# An antibody Fv against a MarR family regulator

How does an antibody hold a surface where greasy and charged side chains sit side by side? It has to cover the hydrophobic groups without leaving their polar neighbors stripped of water and partners. That was the problem at this site on a MarR family transcriptional regulator. Every structure and outcome here reflects a computer model's reading of the interface, with nothing measured in a lab.

The target: MAKLTNYQLNTLRAISEGQVMLRGRFDRYWWESTDTLCSAVARRLKSKGLIKTVYLNPVRDRVELTASGFQTIEGANQ

The starting Fv: VH: QVQLVQSGAEVKKPGASVKVSCKAFGYTFTSYATHWVRQAPGQGLEWVGWIGYKLGKPRYAQKFQGRVTMTRDTSISTAYMELSRLRSDDTAVYYCARGAKKNMFTMDSWGQGTMVTVSS VL: DIQMTQSPSSVSASVGDRVTIACQASQNINTNVNWYQQRPGKAPQLLIYKASNLQSGVPSRFSGSGSGTDFTLTINSLQPEDFATYYCQQIELLPLTFGGGTKLEIK

The predicted pose of the binder on its target:
């Protein structure tokens, strides 16, 4: 039984397909290409262990999928 | 009794393609991802990519993107890796490996390997 | 990409010896490292997952430790079947990457 909303799943899929999500000061998350905030969904996915942050520079992290994140995308598609 | 059995050795010329098969025994094939890892003679291990377990979506290491295709036939519990535009530095033993259920990045069972030799 | 650096590249030891093999990640990977054994002419086999967990069927003389960037595999009281090549592998991020290997040879 999928436990994520469609929005949460589509967020994971976007990251897996190469869209860049960044994390910055005050625990804010946004999509690099559109400069669109996505902090709420990113925090929920991180708390579930489906994404992690990776150091990029002193002021920003890049977001990547964990093994659980990839397994979640696989399970939701069938 | 988990076992992965691979197809036999291949000798190819530069520019050709090779397709290696990996048949799964002793487990539910559609519940585990399948990895492909290669090892050139006398060298270490290099991840080529995987194919997912439910929808069968592949992901490849960037080095192989555009030359490798990973597929499967779930009716016979078999995964395939095809590598095209072969060159001499593709000479290696190619392994399939099962991704563990709790963590699909962990390779908990391996096939016996398939030697692919590319020579002019 | 995360680089995994193994040392030493080879080691000579006798049956009964204790051997330690090191692996260093190019960035923090928490405990996300596996160890594999490859006997000559054979496929790799999983020994240790997540730094310190023994895979089912692996003898207790094998142990793993470490977190962050520095990891070790320890083999206590070497047996003849332990002469092989050992690889670490990070399981933190794609692409999955392996150390260069440590060949353990009979002295």
């Amino acid at each position: 039984m999928a436990k994520l909303t469609n929005y949460q799943l589509n967020t994971l899929r976007a990251i897996s397909e190469g869209q860049v999500m960044l994390r910055g000061r005050f625990d804010r998350y946004w999509w690099e290409s559109t400069d669109t905030l996505c902090s709420a969904v990113a925090r929920r996915l991180k708390s579930k262990g489906l994404i992690k942050t990776v150091y990029l520079n002193p002021v920003r992290d890049r977001v990547e999928l964990t093994a659980s994140g990839f397994q979640t995308i696989e399970g939701a598609n069938q | 009794q988990v076992q992965l059995v691979q197809s036999g050795a291949e000798v190819k010329k530069p520019g050709a393609s090779v397709k290696v098969s990996c048949k799964a025994f002793g487990y539910t094939f559609t519940s585990y991802a399948t990895h492909w890892v290669r090892q050139a003679p006398g060298q270490g291990l290099e991840w080529v990519g995987w194919i997912g377990y439910k929808l069968g979506k592949p992901r490849y290491a960037q080095k192989f993107q555009g030359r490798v295709t990973m597929t499967r036939d779930t009716s016979i519990s078999t995964a395939y890796m095809e590598l095209s535009r072969l060159r001499s530095d593709d000479t290696a033993v190619y392994y399939c490996a099962r991704g563990a259920k709790k963590n699909m990045f962990t390779m908990d069972s391996w096939g016996q390997g398939t030697m692919v030799t590319v020579s002019s | 990409d995360i680089q995994m650096t193994q040392s030493p590249s080879s080691v000579s030891a006798s049956v009964g010896d204790r051997v330690t093999i090191a692996c260093q990640a190019s960035q923090n990977i928490n405990t996300n490292v596996n160890w594999y054994q490859q006997r000559p002419g054979k496929a790799p086999q999983l020994l240790i997952y997540k730094a310190s967990n023994l895979q089912s069927g692996v003898p207790s003389r094998f142990s793993g430790s470490g977190s962050g960037t520095d990891f070790t595999l320890t083999i206590n009281s070497l047996q003849p079947e332990d002469f092989a090549t050992y690889y670490c592998q990070q399981i933190e991020l794609l692409p999955l990457t392996f150390g260069g290997g440590t060949k353990l040879e009979i002295k």

Binder residues are marked HC or LC, for heavy or light chain, and unmarked residues belong to the target. Numbering runs sequentially along each chain.

At the start, the heavy chain met a helix bearing Ala67, Phe70, Gln71 and Glu74. The light chain touched Phe70 too, and reached strand residues Lys52, Val54 and Glu64.

## The strand and the helix

The first swap, LC E92K in CDR-L3, decreased predicted affinity. The glutamate had formed a salt bridge with Lys52, whereas the lysine made a backbone hydrogen bond to Ala67. Replacing an attraction with like charges probably explained the drop, and the start remained the current lead.

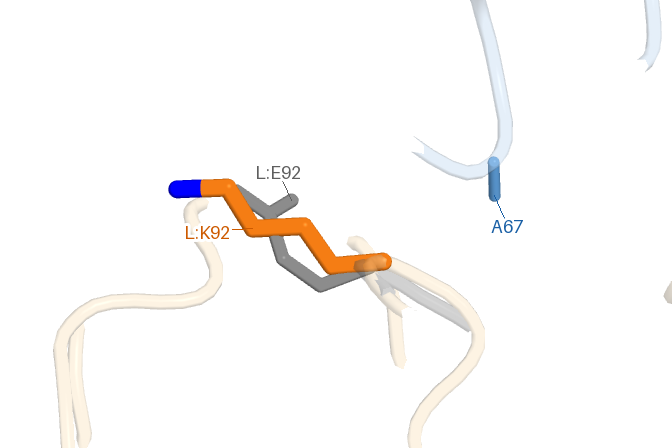
LC E92K near target Ala67, with the old binder overlaid on the new pose, the old side chain gray, the new one orange and the target blue. Only one of the repeated predictions is pictured each time, with dashes for its possible hydrogen bonds; a bond that most other predictions lack is treated as absent in the text.

With HC G52K in CDR-H2, predicted affinity held about level. Glycine had only grazed Glu74, while lysine lay against both Phe70 and Glu74, and salt bridges appeared elsewhere. The extra contacts brought no clear benefit, so the swap was left behind.

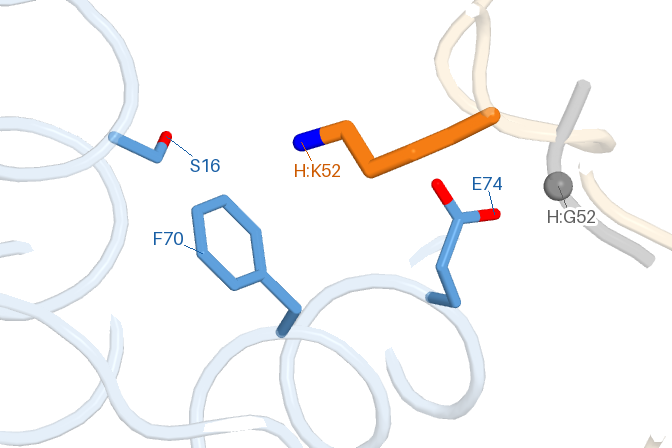
HC G52K beside target Ser16, Phe70 and Glu74.

Pairing HC K102R with HC M104A in CDR-H3 decreased predicted affinity sharply. The lysine had merely brushed Gln71, but the methionine had covered Phe70 and Gln71. The variant could not be placed reliably on the target. Lost hydrophobic bulk was a plausible cause, though neither swap was tested alone.

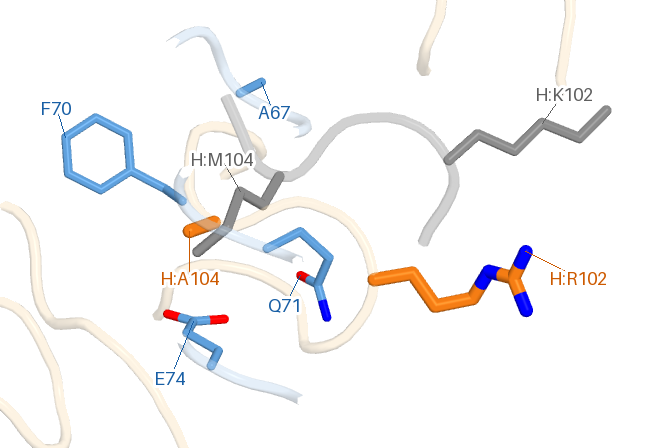
HC M104A and HC K102R with target Ala67, Phe70, Gln71 and Glu74.

HC G56L, in CDR-H2, increased predicted affinity and became the current lead. Glycine had made no lasting contact. Leucine settled against Phe70, Ile73 and Glu74, with a backbone hydrogen bond to Glu74, and its loop neighbors gained hydrogen bonds too. It apparently covered a hydrophobic patch that glycine could not reach.

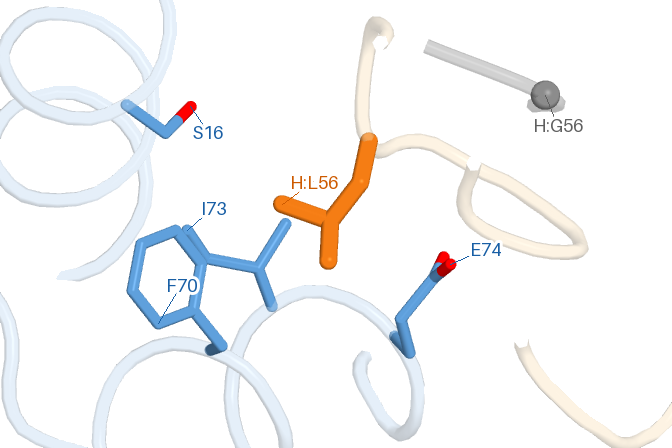
HC G56L with target Phe70, Ile73 and Glu74, the old binder overlaid on the new pose.

Predicted affinity hardly moved when HC Y53R and HC L55V came together. Both CDR-H2 positions kept their backbone hydrogen bonds to Glu74, which may depend little on the side chain. Bonds to Ala76 and Gln71 were lost elsewhere without evident cost. The pair was not kept.

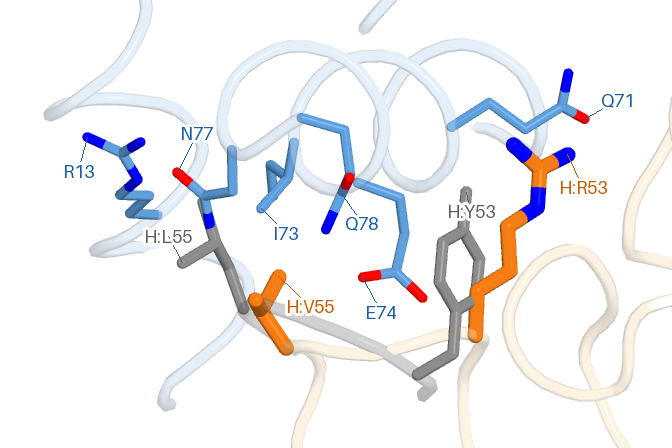
HC L55V and HC Y53R near target Ile73, Glu74, Asn77 and Gln78.

HC R59K in CDR-H2, combined with HC F105N in CDR-H3, produced a large decrease in predicted affinity. The arginine had made only glancing contacts in the current lead, while the phenylalanine had rested on Thr66, Ala67 and Phe70. No dependable pose emerged. Trading that ring for a small polar amide was the likelier cause, but the pairing left this open.

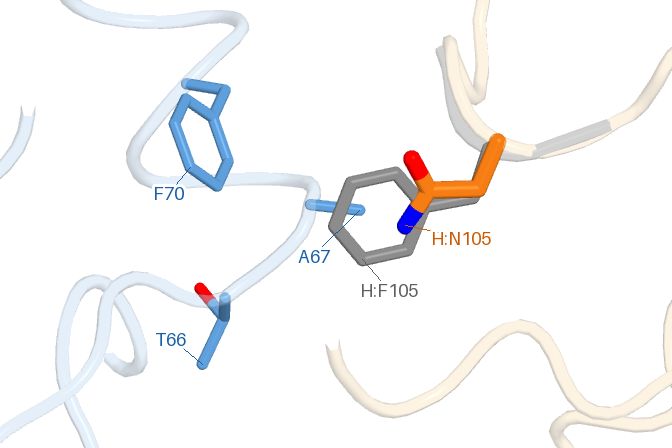
HC F105N with target Thr66, Ala67 and Phe70, the variant overlaid on the earlier design's pose.

## Around Lys52, Glu74 and Glu17

Shortening the CDR-L3 acid with LC E92D increased predicted affinity, and the swap joined HC G56L in the current lead. Aspartate kept the salt bridge to Lys52 while giving up the glutamate's packing against it. With one fewer rotatable bond, it may have held the charge pair at a smaller cost in flexibility.

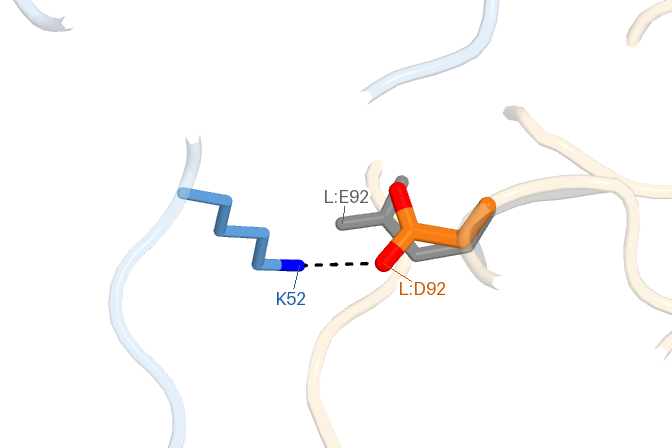
LC E92D beside target Lys52.

HC G52K returned alongside HC K102H, and predicted affinity decreased steeply. Histidine preserved the backbone hydrogen bond to Gln71. The new lysine formed a salt bridge with Glu74, but HC Tyr53 and HC Lys54 lost their backbone bonds to that residue. Since HC G52K alone had been neutral earlier, the damage could have come from the histidine, the combination, or a loop now holding HC Leu56.

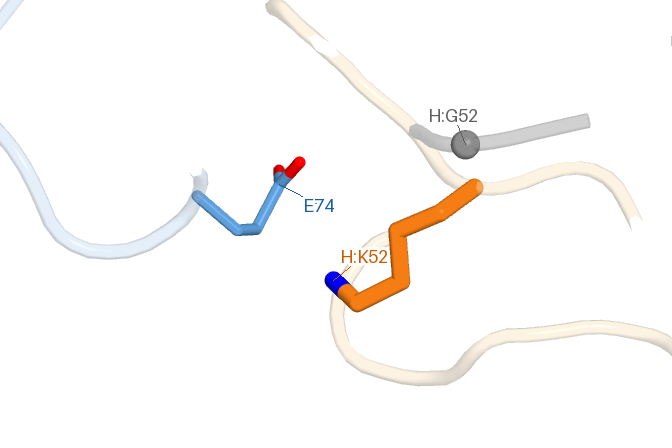
HC G52K beside target Glu74.

A decrease in predicted affinity followed HC L56M. Methionine retained the contacts with Phe70 and Glu74, including the backbone hydrogen bond, but no longer leaned on Ile73. Both side chains are hydrophobic, so leucine's branched shape probably fitted the patch better.

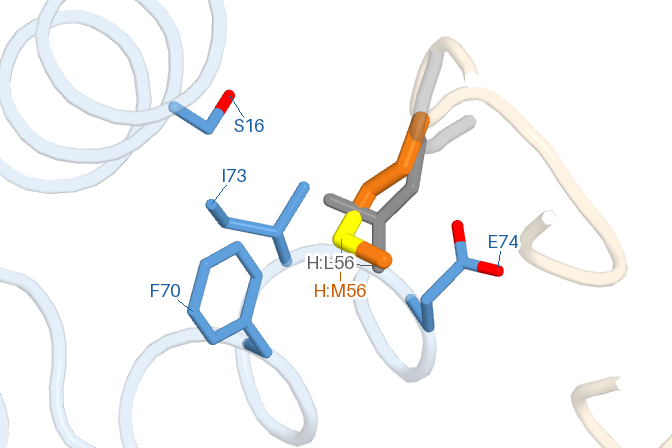
HC L56M with target Ser16, Phe70, Ile73 and Glu74.

Next door, HC K57R left predicted affinity essentially unchanged and was not adopted. The lysine had formed a salt bridge with Glu17, which arginine only skimmed. That bridge seemed to be worth little, as is common for charge pairs exposed to water.

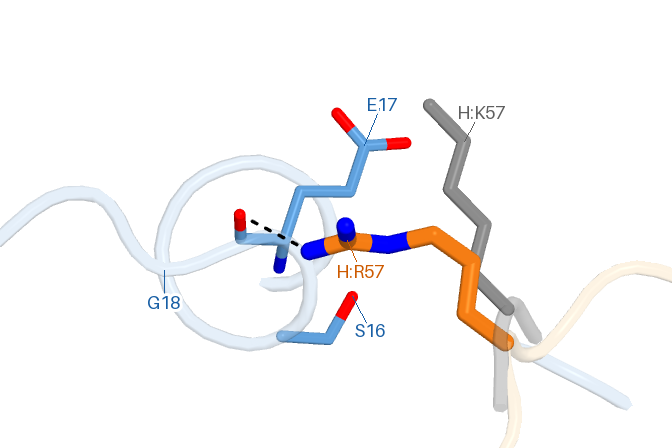
HC K57R near target Ser16, Glu17 and Gly18.

For HC K54R with LC D92T, predicted affinity decreased greatly. The CDR-H2 lysine had hydrogen-bonded to Glu74 and Ala76, and the aspartate had paired with Lys52. The variant's placement was too uncertain to read contacts from. Arginine preserves a charge while threonine removes one, so suspicion fell on the lost acid, without proof.

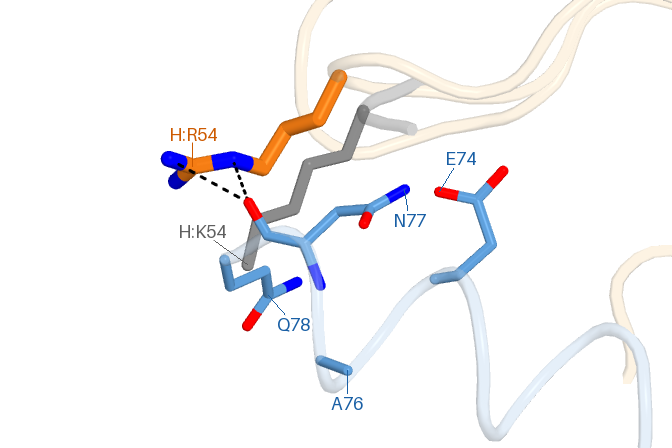
HC K54R with target Glu74, Ala76, Asn77 and Gln78.

## The face around Phe70

Together, HC L55V and HC M104I increased predicted affinity, and both entered the current lead. Valine kept the backbone bond to Glu74 and added packing on Ile73. Where methionine had touched Phe70, Gln71 and Glu74, isoleucine sat against Ala67 and Gln71, with a backbone bond to the latter. These compact, beta-branched residues may have fitted the helix more snugly, though neither could be credited alone.

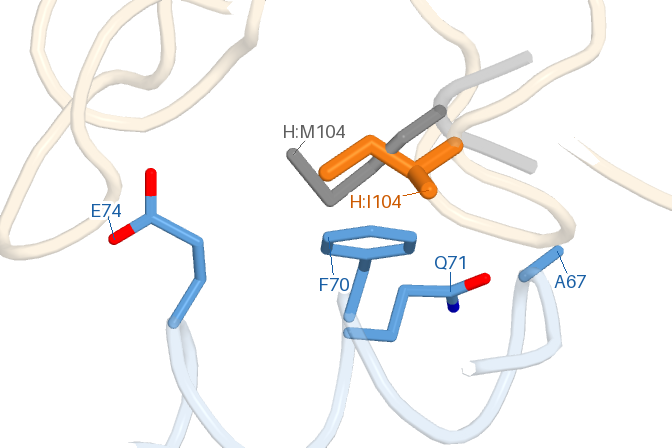
HC M104I with target Ala67, Phe70, Gln71 and Glu74.

In CDR-L3, LC L94Y brought a steep decrease in predicted affinity. Leucine had pressed against Phe70, but tyrosine found no stable contact, and CDR-H3 lost some of its hold on Gln71. The larger, more polar ring probably could not occupy the leucine's space.

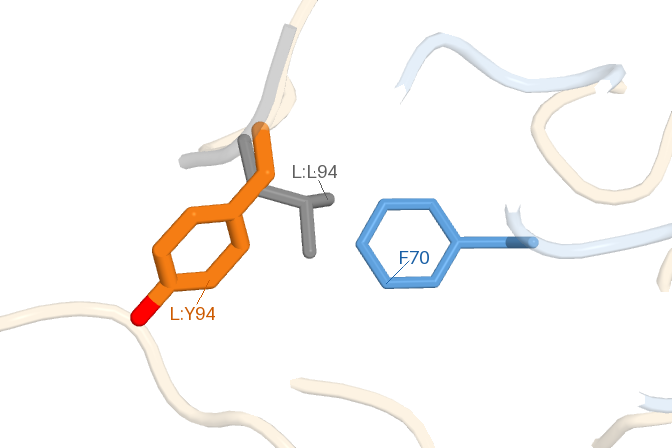
LC L94Y beside target Phe70.

## The helix and its flanks

Predicted affinity stayed about the same with HC K54H. Histidine maintained the lysine's backbone bond and packing at Glu74, and added hydrogen bonds to Gln78 and the Glu74 backbone. Those may simply have replaced bonds to water. The current lead stood.

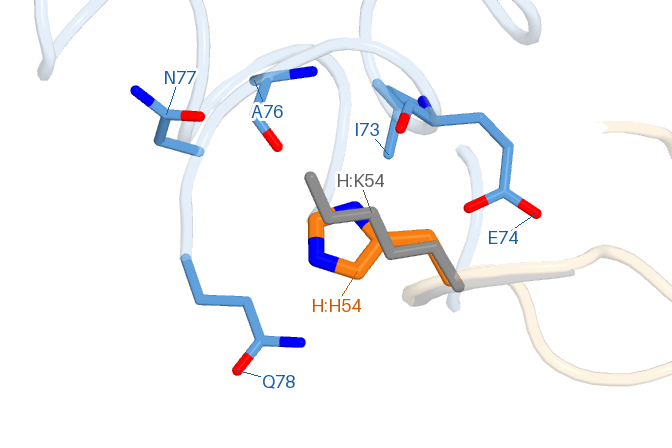
HC K54H near target Glu74, Ala76, Asn77 and Gln78.

Combining HC Y53R with LC D92E decreased predicted affinity. Both positions kept their contacts, with Glu74 and Lys52 respectively, although LC Asn28 in CDR-L1 lost its backbone bond to Lys52. The result fitted the earlier preference for aspartate, without excluding a contribution from the arginine.

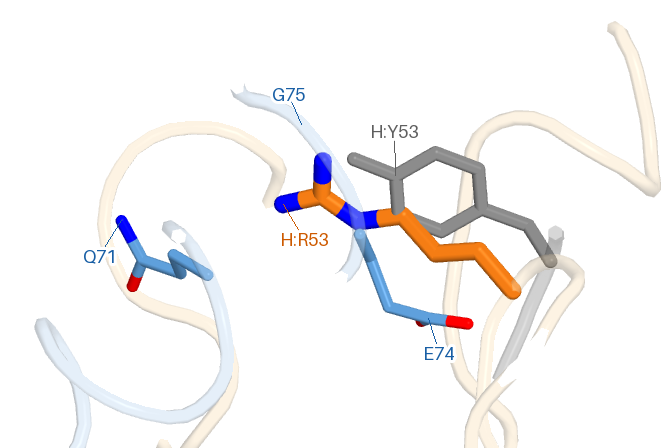
HC Y53R with target Gln71, Glu74 and Gly75.

The variant carrying HC F105Y and LC I91L showed a large decrease in predicted affinity. Tyrosine stayed on Ala67 and Phe70 but lost Thr66, and backbone bonds from HC Lys102 to Gln71 and LC Asn28 to Lys52 disappeared. LC position 91, in CDR-L3, made no steady target contact before or after. Either an awkward hydroxyl or an indirect shift in the loops could have been responsible.

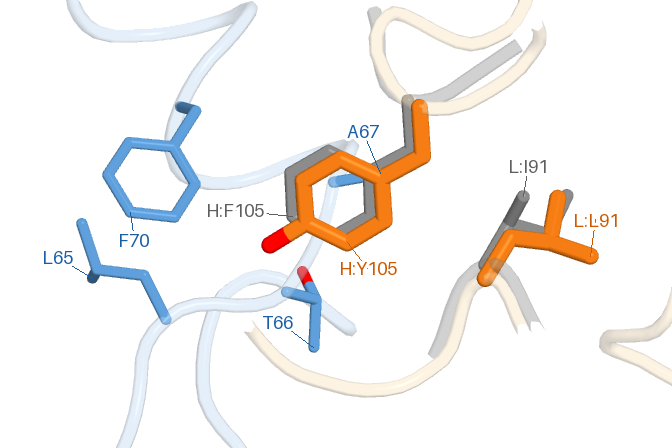
HC F105Y and LC I91L with target Leu65, Thr66, Ala67 and Phe70.

HC K54N made little difference to predicted affinity and was set aside. Like histidine, asparagine preserved the existing Glu74 contacts and added a hydrogen bond to that residue's backbone. A positive charge therefore seemed dispensable here.

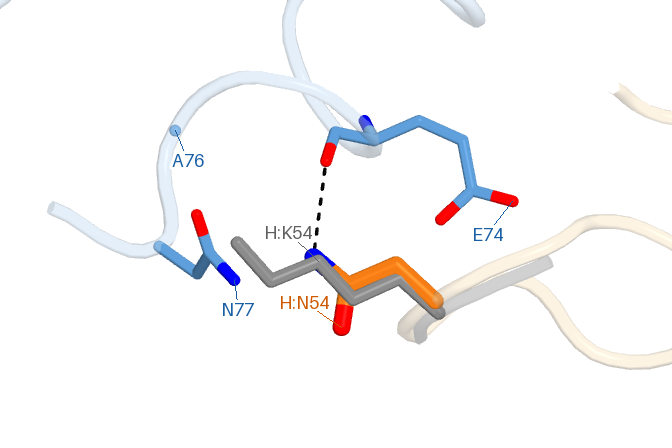
HC K54N near target Glu74, Ala76 and Asn77.

With HC L56K, predicted affinity decreased. Lysine gave up the leucine's contacts with Phe70, Ile73 and Glu74 and only grazed Glu17. HC Val55 picked up some packing, evidently too little to compensate. A charged tip presumably suited this hydrophobic patch poorly.

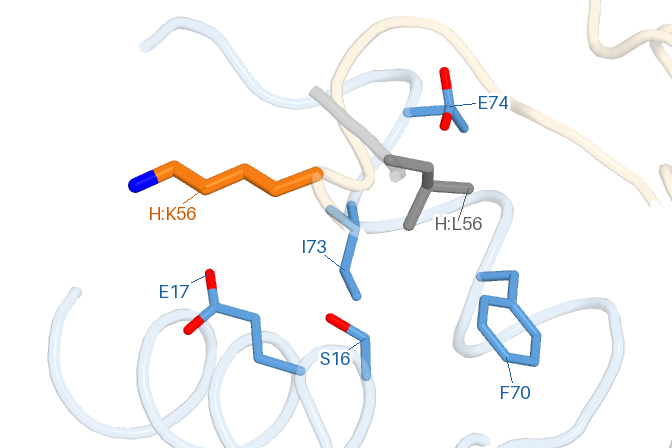
HC L56K with target Glu17, Phe70, Ile73 and Glu74.

## The whole interface

The best design of the series carried HC L55V, HC G56L, HC M104I and LC E92D, and its predicted affinity was far above that of the start. Its interface was modelled with confidence.

The final Fv: VH: QVQLVQSGAEVKKPGASVKVSCKAFGYTFTSYATHWVRQAPGQGLEWVGWIGYKVLKPRYAQKFQGRVTMTRDTSISTAYMELSRLRSDDTAVYYCARGAKKNIFTMDSWGQGTMVTVSS VL: DIQMTQSPSSVSASVGDRVTIACQASQNINTNVNWYQQRPGKAPQLLIYKASNLQSGVPSRFSGSGSGTDFTLTINSLQPEDFATYYCQQIDLLPLTFGGGTKLEIK

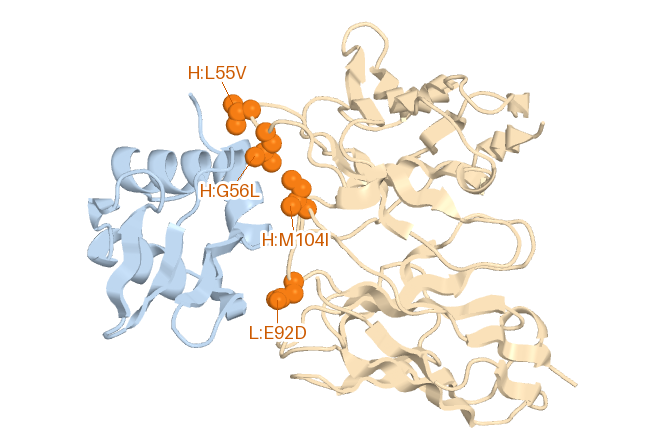
The final complex, with the target pale blue, the binder pale orange and the side chains that differ from the start as orange spheres.

So what does this target want? The predictions favor a closely fitted hydrophobic cover over Ala67, Phe70 and Ile73. That means leucine at HC 56 and LC 94 and, on the evidence of paired swaps, valine at HC 55, isoleucine at HC 104 and phenylalanine at HC 105. HC Trp50 also lay against Phe70 but was never varied.

Around that core, they favor backbone hydrogen bonds from CDR-H2 to Glu74 and from CDR-H3 to Gln71, plus an acid at LC 92, preferably aspartate, facing Lys52. HC 54 tolerated histidine or asparagine, and HC 57 tolerated arginine.

They argue against lysine at LC 92, tyrosine at LC 94, and glycine, methionine or lysine at HC 56. Less certainly, they discourage alanine at HC 104 and polar groups at HC 105. Extra polar contacts at the rim were no guarantee of higher predicted affinity.